# Nanobody substitutions against an HTH domain-containing protein

Target, an HTH domain-containing protein from the Terrabacteria group: MRGDRLLSILLQLQAGGRLTAPKLADRLEVSERTIHRDVEALSGAGVPVCAERGRGGRIALLDDVLFLYDRC

Starting nanobody, numbered sequentially along the chain: QVQLQESGGGLVQPGGSLRLSCAASGRTSSRDFWSWFRQAPGKEREFVAVANWRIRITFYADSVQGRFTVSRDDAKNTVYLQMNSLKPEDTAVYYCAITPPEALSLESAYWGQGTQVTVSS

The two are predicted to dock like this:
Amino acid sequence: MRGDRLLSILLQLQAGGRLTAPKLADRLEVSERTIHRDVEALSGAGVPVCAERGRGGRIALLDDVLFLYDRC
Amino acid sequence: QVQLQESGGGLVQPGGSLRLSCAASGRTSSRDFWSWFRQAPGKEREFVAVANWRIRITFYADSVQGRFTVSRDDAKNTVYLQMNSLKPEDTAVYYCAITPPEALSLESAYWGQGTQVTVSS
């Protein structure tokens, strides 16, 4: 299940752009804590995902060299 | 629309290697996610690997990390799964899938018919 969920997060971010943990949690029917753990796992695996700090922070994929300077 | 054909499966002894190929025909995009899944008899289909070449990511299931590598031949519109240090538990039908950029889930993915990999002593 974990790999399927990680891929689903990536699909959501690619299609929907910047999303919050609550929105991802709702769409994937998991807790926000699970989403945060999954995003950390993606980041630790080298996936170019970033998250704004604090509650309600948006999560995004960095999908191009021009966004290397984007702080999320 | 895209059609996928996996190949390269077979019988191999433990510790051996195989390279699977997934050739796509039809339209593909640099934004597609290319993934590998596998399904052993009586088990649910499980994630193996995913790659997206635009954002330069690959990641793998924990069970195959360090042993399997995904690569692409841009000229042939083909993705490969190099499988090293194979174990009996890697025995399964391996499926390639392409998920287009507008898809929100794997339900919108294009799947191949699968190729059998059997690891047996």
């Amino acid at each position: 299940m974990r790999g399927d969920r990680l891929l689903s997060i990536l699909l959501q971010l690619q299609a929907g752009g910047r999303l919050t943990a609550p929105k991802l949690a709702d769409r994937l029917e998991v807790s926000e804590r699970t989403i945060h753990r999954d995003v950390e796992a993606l980041s630790g695996a080298g996936v170019p995902v970033c998250a704004e700090r604090g509650r309600g922070g948006r999560i995004a994929l960095l999908d191009d060299v021009l966004f290397l300077y984007d702080r999320c | 629309q895209v059609q996928l054909q996996e190949s390269g499966g077979g019988l191999v002894q433990p510790g051996g290697s195989l390279r699977l190929s997934c050739a796509a025909s039809g339209r593909t995009s640099s934004r597609d996610f290319w993934s590998w899944f596998r399904q052993a008899p009586g088990k649910e289909r499980e994630f193996v690997a995913v790659a997206n070449w635009r954002i330069r990511i690959t990641f793998y299931a924990d069970s195959v990390q360090g042993r399997f590598t995904v690569s692409r031949d841009d000229a042939k519109n083909t993705v490969y799964l190099q499988m090293n240090s194979l174990k009996p538990e890697d025995t399964a039908v391996y499926y390639c899938a392409i998920t287009p950029p507008e898809a929100l889930s794997l339900e919108s993915a294009y799947w191949g018919q699968g190729t059998q990999v059997t690891v047996s002593s």

All structures and binding effects described here come from computation rather than measurement.

1. What happens when the starting nanobody, our first reference, receives R31T in CDR1 and L104F in CDR3? Predicted binding is about the same, so neither is kept. The binder's hydrogen bonds from position 31 to target Q14 and from 104 to target Q12 involve backbone, which probably explains their survival. The new ring also lies against target Q12, A15 and G16, without a net gain for the mutant.

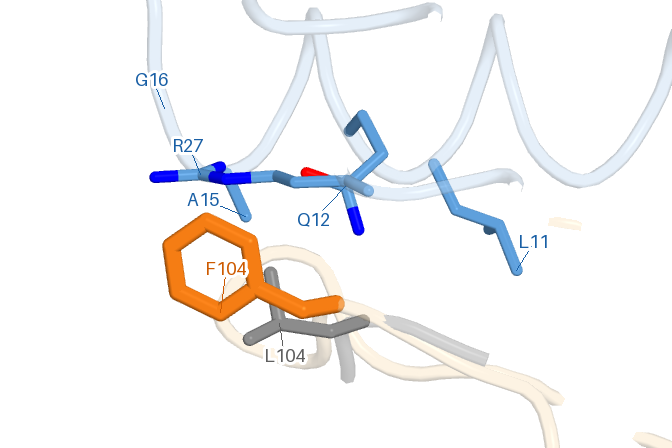
L104F beside target L11, Q12, A15 and G16, with the old side chain in gray, the new one in orange and target residues in blue. Only one of the repeated predictions is pictured each time, with dashes for its possible hydrogen bonds; a bond that most other predictions lack is treated as absent in the text.

2. How does F33A, in CDR1, affect the complex? The modelled interface deteriorates. In the reference, binder F33 rests against target L7, L10, L11 and Q14, whereas the mutant cannot be placed reliably. A methyl group is presumably too small to cover this largely hydrophobic helix face.

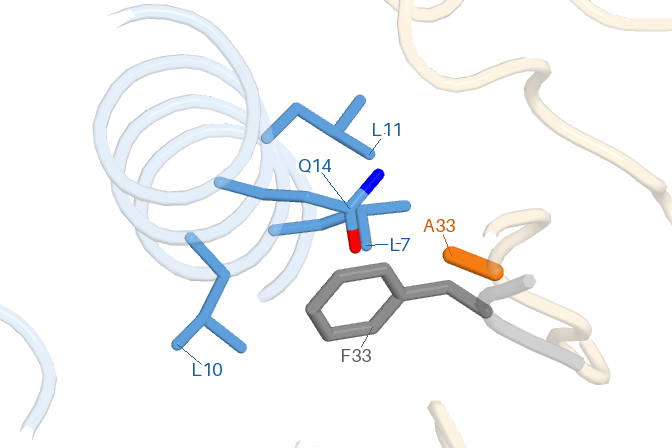
F33A with target L7, L10, L11 and Q14.

3. What follows from W34R in CDR1 together with A103S in CDR3? Predicted binding hardly changes, and the reference stands. Binder position 34 has no consistent target contact with either side chain, and 103 only grazes target L11 and A15 before and after. Both seem peripheral, although binder I55 does lose contact with target L61.

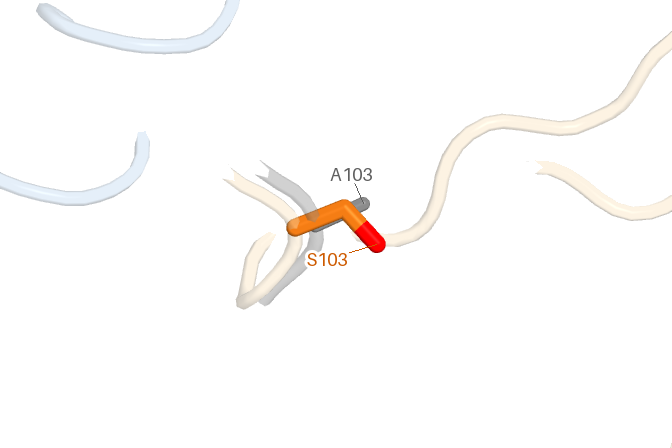
A103S, with no target residue near enough to draw.

4. What does L104T do in CDR3? The modelled interface is about as good as before, and the substitution is not retained. The small, polar threonine preserves the backbone hydrogen bond to target Q12, as phenylalanine did. A salt bridge appears between binder R56 and target D64, with no evident benefit.

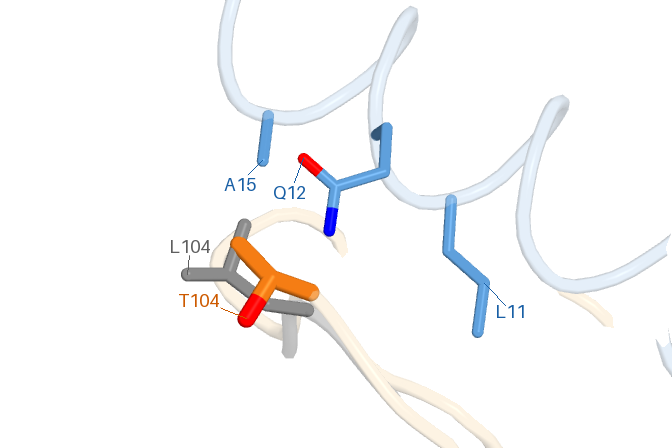
L104T with target L11, Q12 and A15.

5. How does a mutant with F33Y in CDR1 and I57R in CDR2 fare? It is predicted to bind more weakly. No dependable arrangement emerges to replace binder F33 on the target's leucines and I57 against target V47. Adding a hydroxyl or a charge at these nonpolar contacts could be costly, but their effects cannot be separated here.

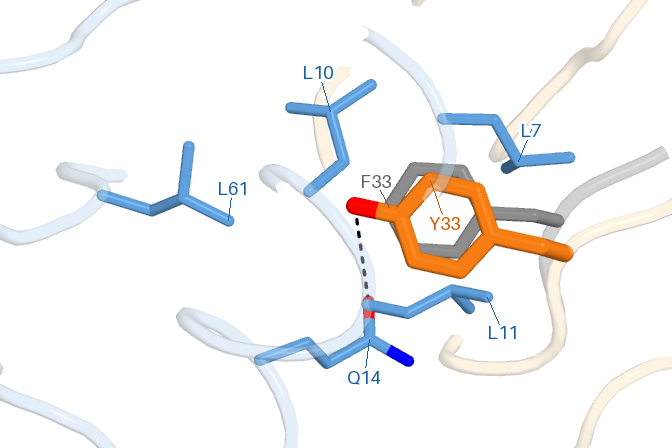
F33Y with target L7, L10, L11, Q14 and L61.

6. And what of I57L alone? Predicted binding stays level, so the reference keeps isoleucine. Leucine meets target V47 just as its isomer did, although binder F59 loses contact with target L10. Position 57 appears to accept either hydrophobic shape.

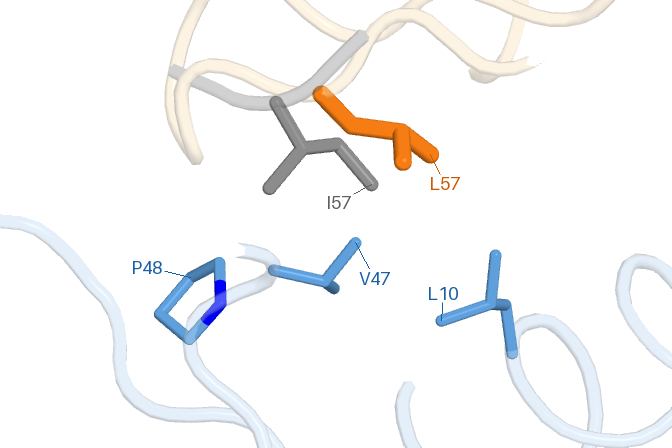
I57L with target L10, V47 and P48.

7. What is the effect of I55R and F59L, both in CDR2? This mutant is predicted to bind far more tightly and becomes the reference. Binder I55 lay against target P48 and L61; arginine keeps L61 and reaches target Q14, lying along it and forming a hydrogen bond. Its long chain and polar tip plausibly suit this mixed surface. At 59, leucine keeps target L6 and trades L10 for L42. Binder I57 also gains target L61, while F33 loses target L7. Neither substitution can be credited alone.

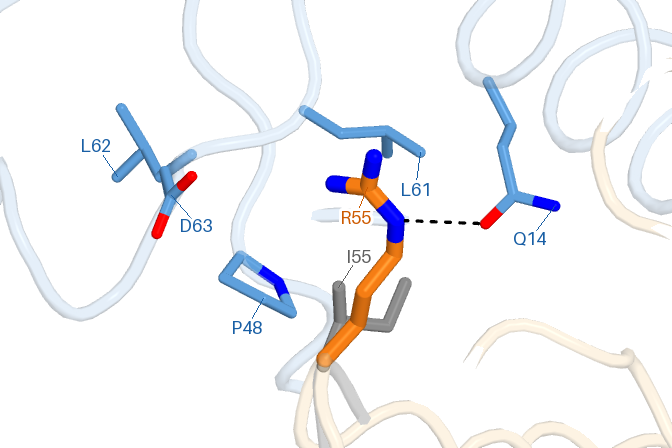
I55R with target Q14, P48, L61, L62 and D63.

8. What does T99L in CDR3 do to this reference? The modelled interface improves, and L99 is carried forward. Threonine touched target L11, while leucine spans both L7 and L11, neighbours on successive helical turns. A longer, wholly nonpolar side chain probably fits this pair better, even though binder L106 gives up its own contact with L7.

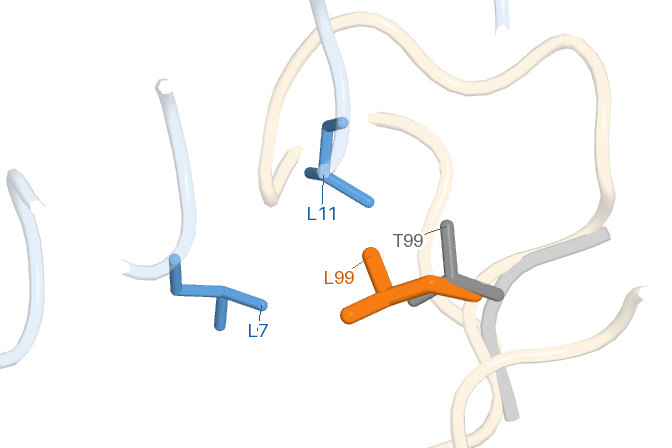
T99L with target L7 and L11.

9. How does the complex respond to N52G in CDR2? The mutant is predicted to bind more weakly. Binder N52 only brushed target Q14, and glycine makes no lasting contact. Binder R55 also loses its hold on target Q14 and L61, suggesting that the side chain at 52 helps position it. New contacts, a salt bridge from binder R31 to target D63 and binder W53 against Q14, do not compensate.

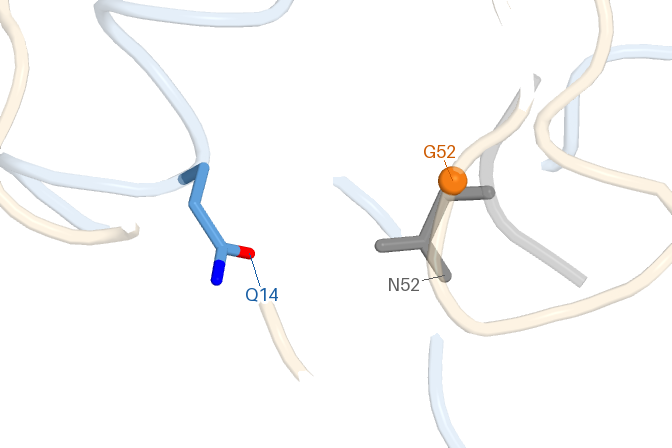
N52G with target Q14.

10. What comes of combining F33V in CDR1 with R56K in CDR2? The modelled interface deteriorates. Where binder F33 covered target L10, L11 and Q14, valine merely skims Q14, and lysine fails to maintain R56's salt bridge to target D64. Binder N52 gains a hydrogen bond to Q14, but R31 and R55 lose theirs, and L99 leaves target L7. Given F33A, the missing ring is a likely contributor, though R56K may share responsibility.

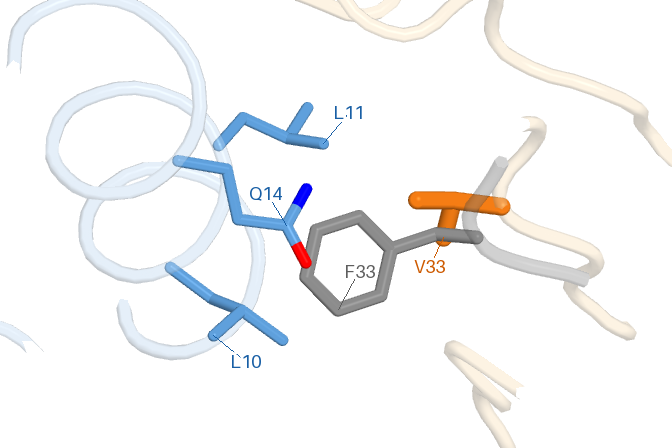
F33V with target L10, L11 and Q14.

11. What about R31N in CDR1 with L59I in CDR2? The prediction is for much weaker binding. Binder N31 retains the backbone hydrogen bond to target Q14, but I59 touches target V47 instead of L6 and L42, and binder L104 no longer rests against target Q12. Since position 31 tolerated threonine in the first mutant, suspicion falls on isoleucine's branching close to the backbone, although this pair cannot establish the cause.

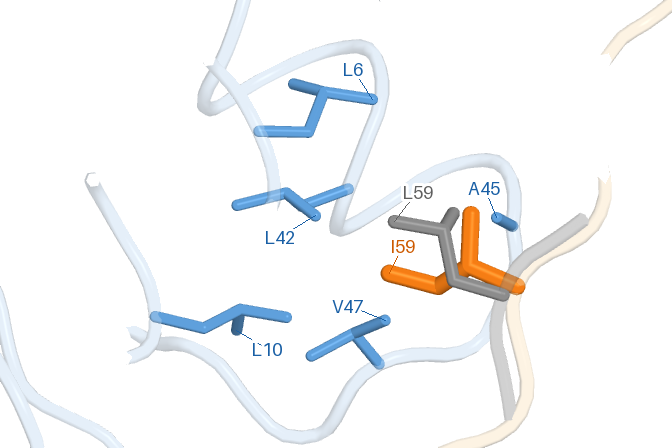
L59I with target L6, L10, L42, A45 and V47.

12. How does V50Y in CDR2 compare with the reference? Binding is predicted to be weaker. Valine contacted target L7; tyrosine adds L10 and a hydrogen bond to target Q14, which binder N52 now bonds to as well. However, binder F33 loses L10, and R31 and R55 lose their bonds to Q14. The bulky ring seems to win its contacts at its neighbours' expense.

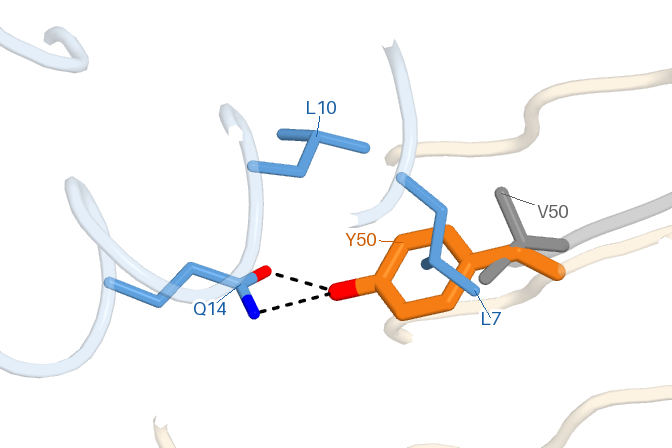
V50Y with target L7, L10 and Q14.

13. What happens with N52Q in CDR2? The mutant is predicted to bind more tightly and takes over as the reference. An extra methylene apparently lets the amide turn a glancing contact with target Q14 into a hydrogen bond. Binder R55 stops lying along Q14 but keeps its bond there, gaining contact with target P48 and a hydrogen bond to the backbone of target L62. Binder R31 forms a salt bridge with target D63.

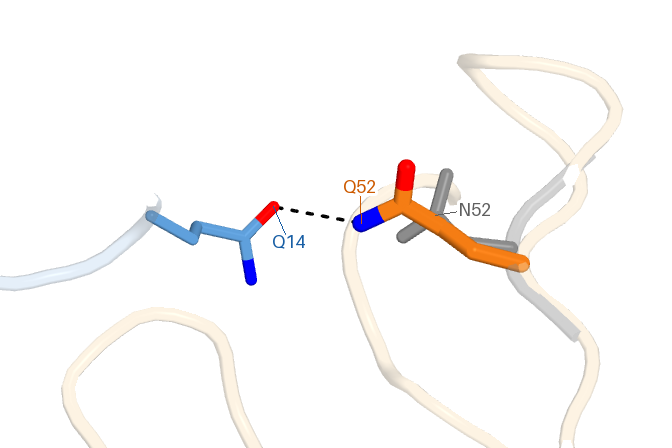
N52Q with target Q14.

14. What does L104T do in this background? Predicted binding is essentially unchanged, and leucine stays. Binder L104 now lies against target Q12 and A15, and threonine gives up those contacts while preserving the backbone hydrogen bond to Q12. As before, the side chain seems to matter little.

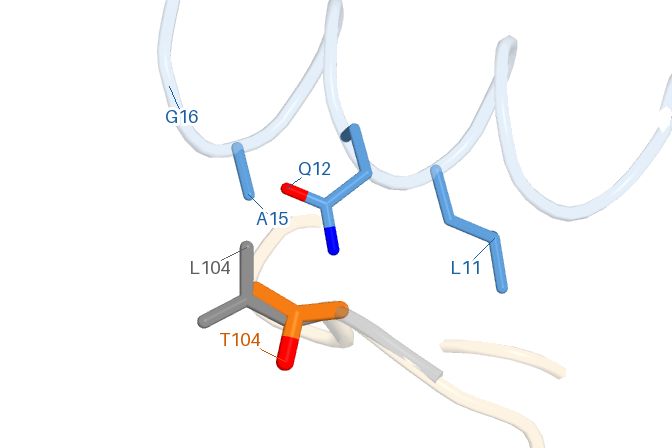
L104T with target L11, Q12, A15 and G16.

15. How does Q52T in CDR2 fare? The modelled interface deteriorates sharply. The hydrogen bond to target Q14 disappears, as do binder R31's salt bridge to target D63 and R55's contacts with target P48 and L62. Threonine is polar but probably too short, consistent with glycine doing worse than asparagine and glutamine doing better.

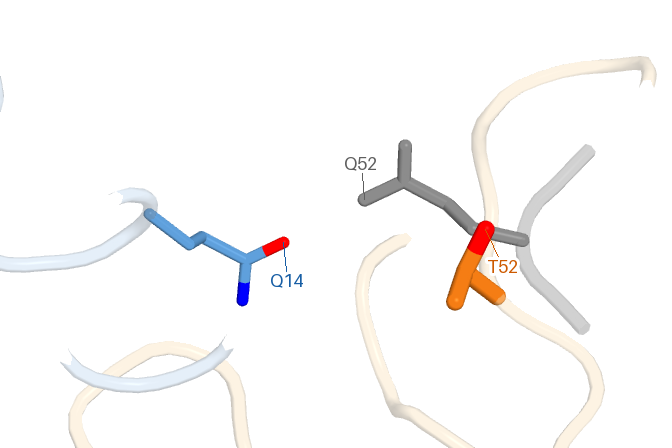
Q52T with target Q14.

16. What results from F33L in CDR1 together with L99W in CDR3? This mutant is predicted to bind more weakly. Binder L33 keeps target L10 and L11 but misses Q14, while W99 contacts target L7 and L11 as leucine did. Binder L106 gains target D4 and L7, the framework's F47 stops resting against them, and L59 loses target L42. The smaller residue at 33, the larger one at 99, or both may shift how the binder sits.

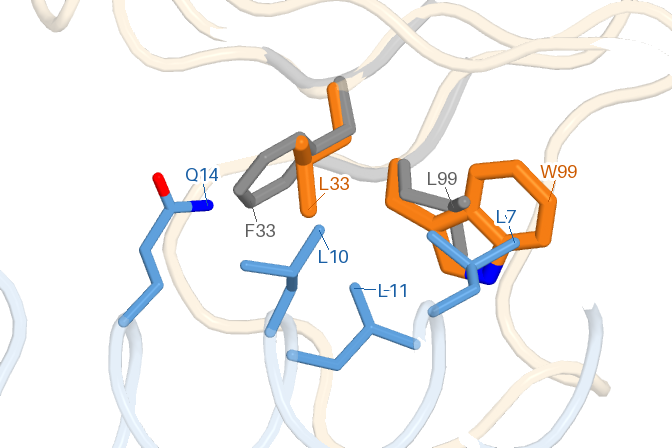
F33L and L99W with target L7, L10, L11 and Q14.

The best design is mutant 13, which carries N52Q, I55R, F59L and T99L and is predicted to bind far more tightly than the starting nanobody.

Its sequence is: QVQLQESGGGLVQPGGSLRLSCAASGRTSSRDFWSWFRQAPGKEREFVAVAQWRRRITLYADSVQGRFTVSRDDAKNTVYLQMNSLKPEDTAVYYCAILPPEALSLESAYWGQGTQVTVSS

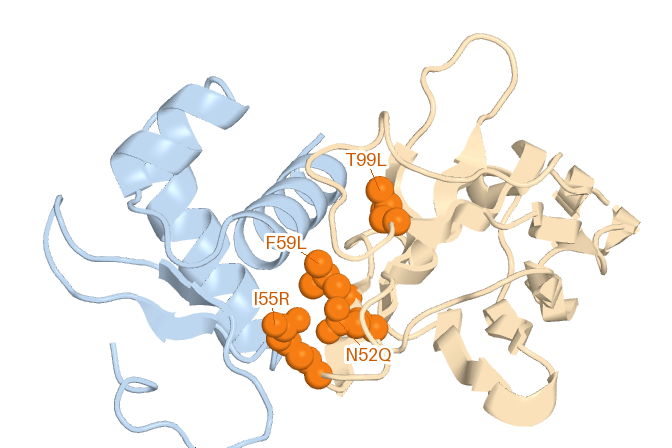
The final complex, with the target in pale blue, the binder in pale orange and side chains that differ from the start as orange spheres.

Against this target, the predictions favor hydrophobic cover for the helix face bearing L7, L10 and L11. The binder supplies it with F33, a compact V50 and L99, supported by framework F37 and F47. Beside these, binder I57 meets target L10, V47 and P48, and binder L59 meets target L42.

At the polar edge, the predictions favor long side chains that can form hydrogen bonds. Binder Q52 and R55 both engage target Q14, and R55 extends to the target's P48, L61, L62 backbone and D63. Salt bridges also join binder R31 to target D63 and binder D62 to target R2. Positions 31 and 104 bond to the target through backbone interactions that survived every substitution tried, and 104 accepts varied side chains.

The predictions argue against shortening position 52, placing tyrosine at 50, or replacing F33, since every mutant lacking it fared worse. Arginine at 57, isoleucine at 59 and tryptophan at 99 also call for caution, though each was tried only alongside another substitution.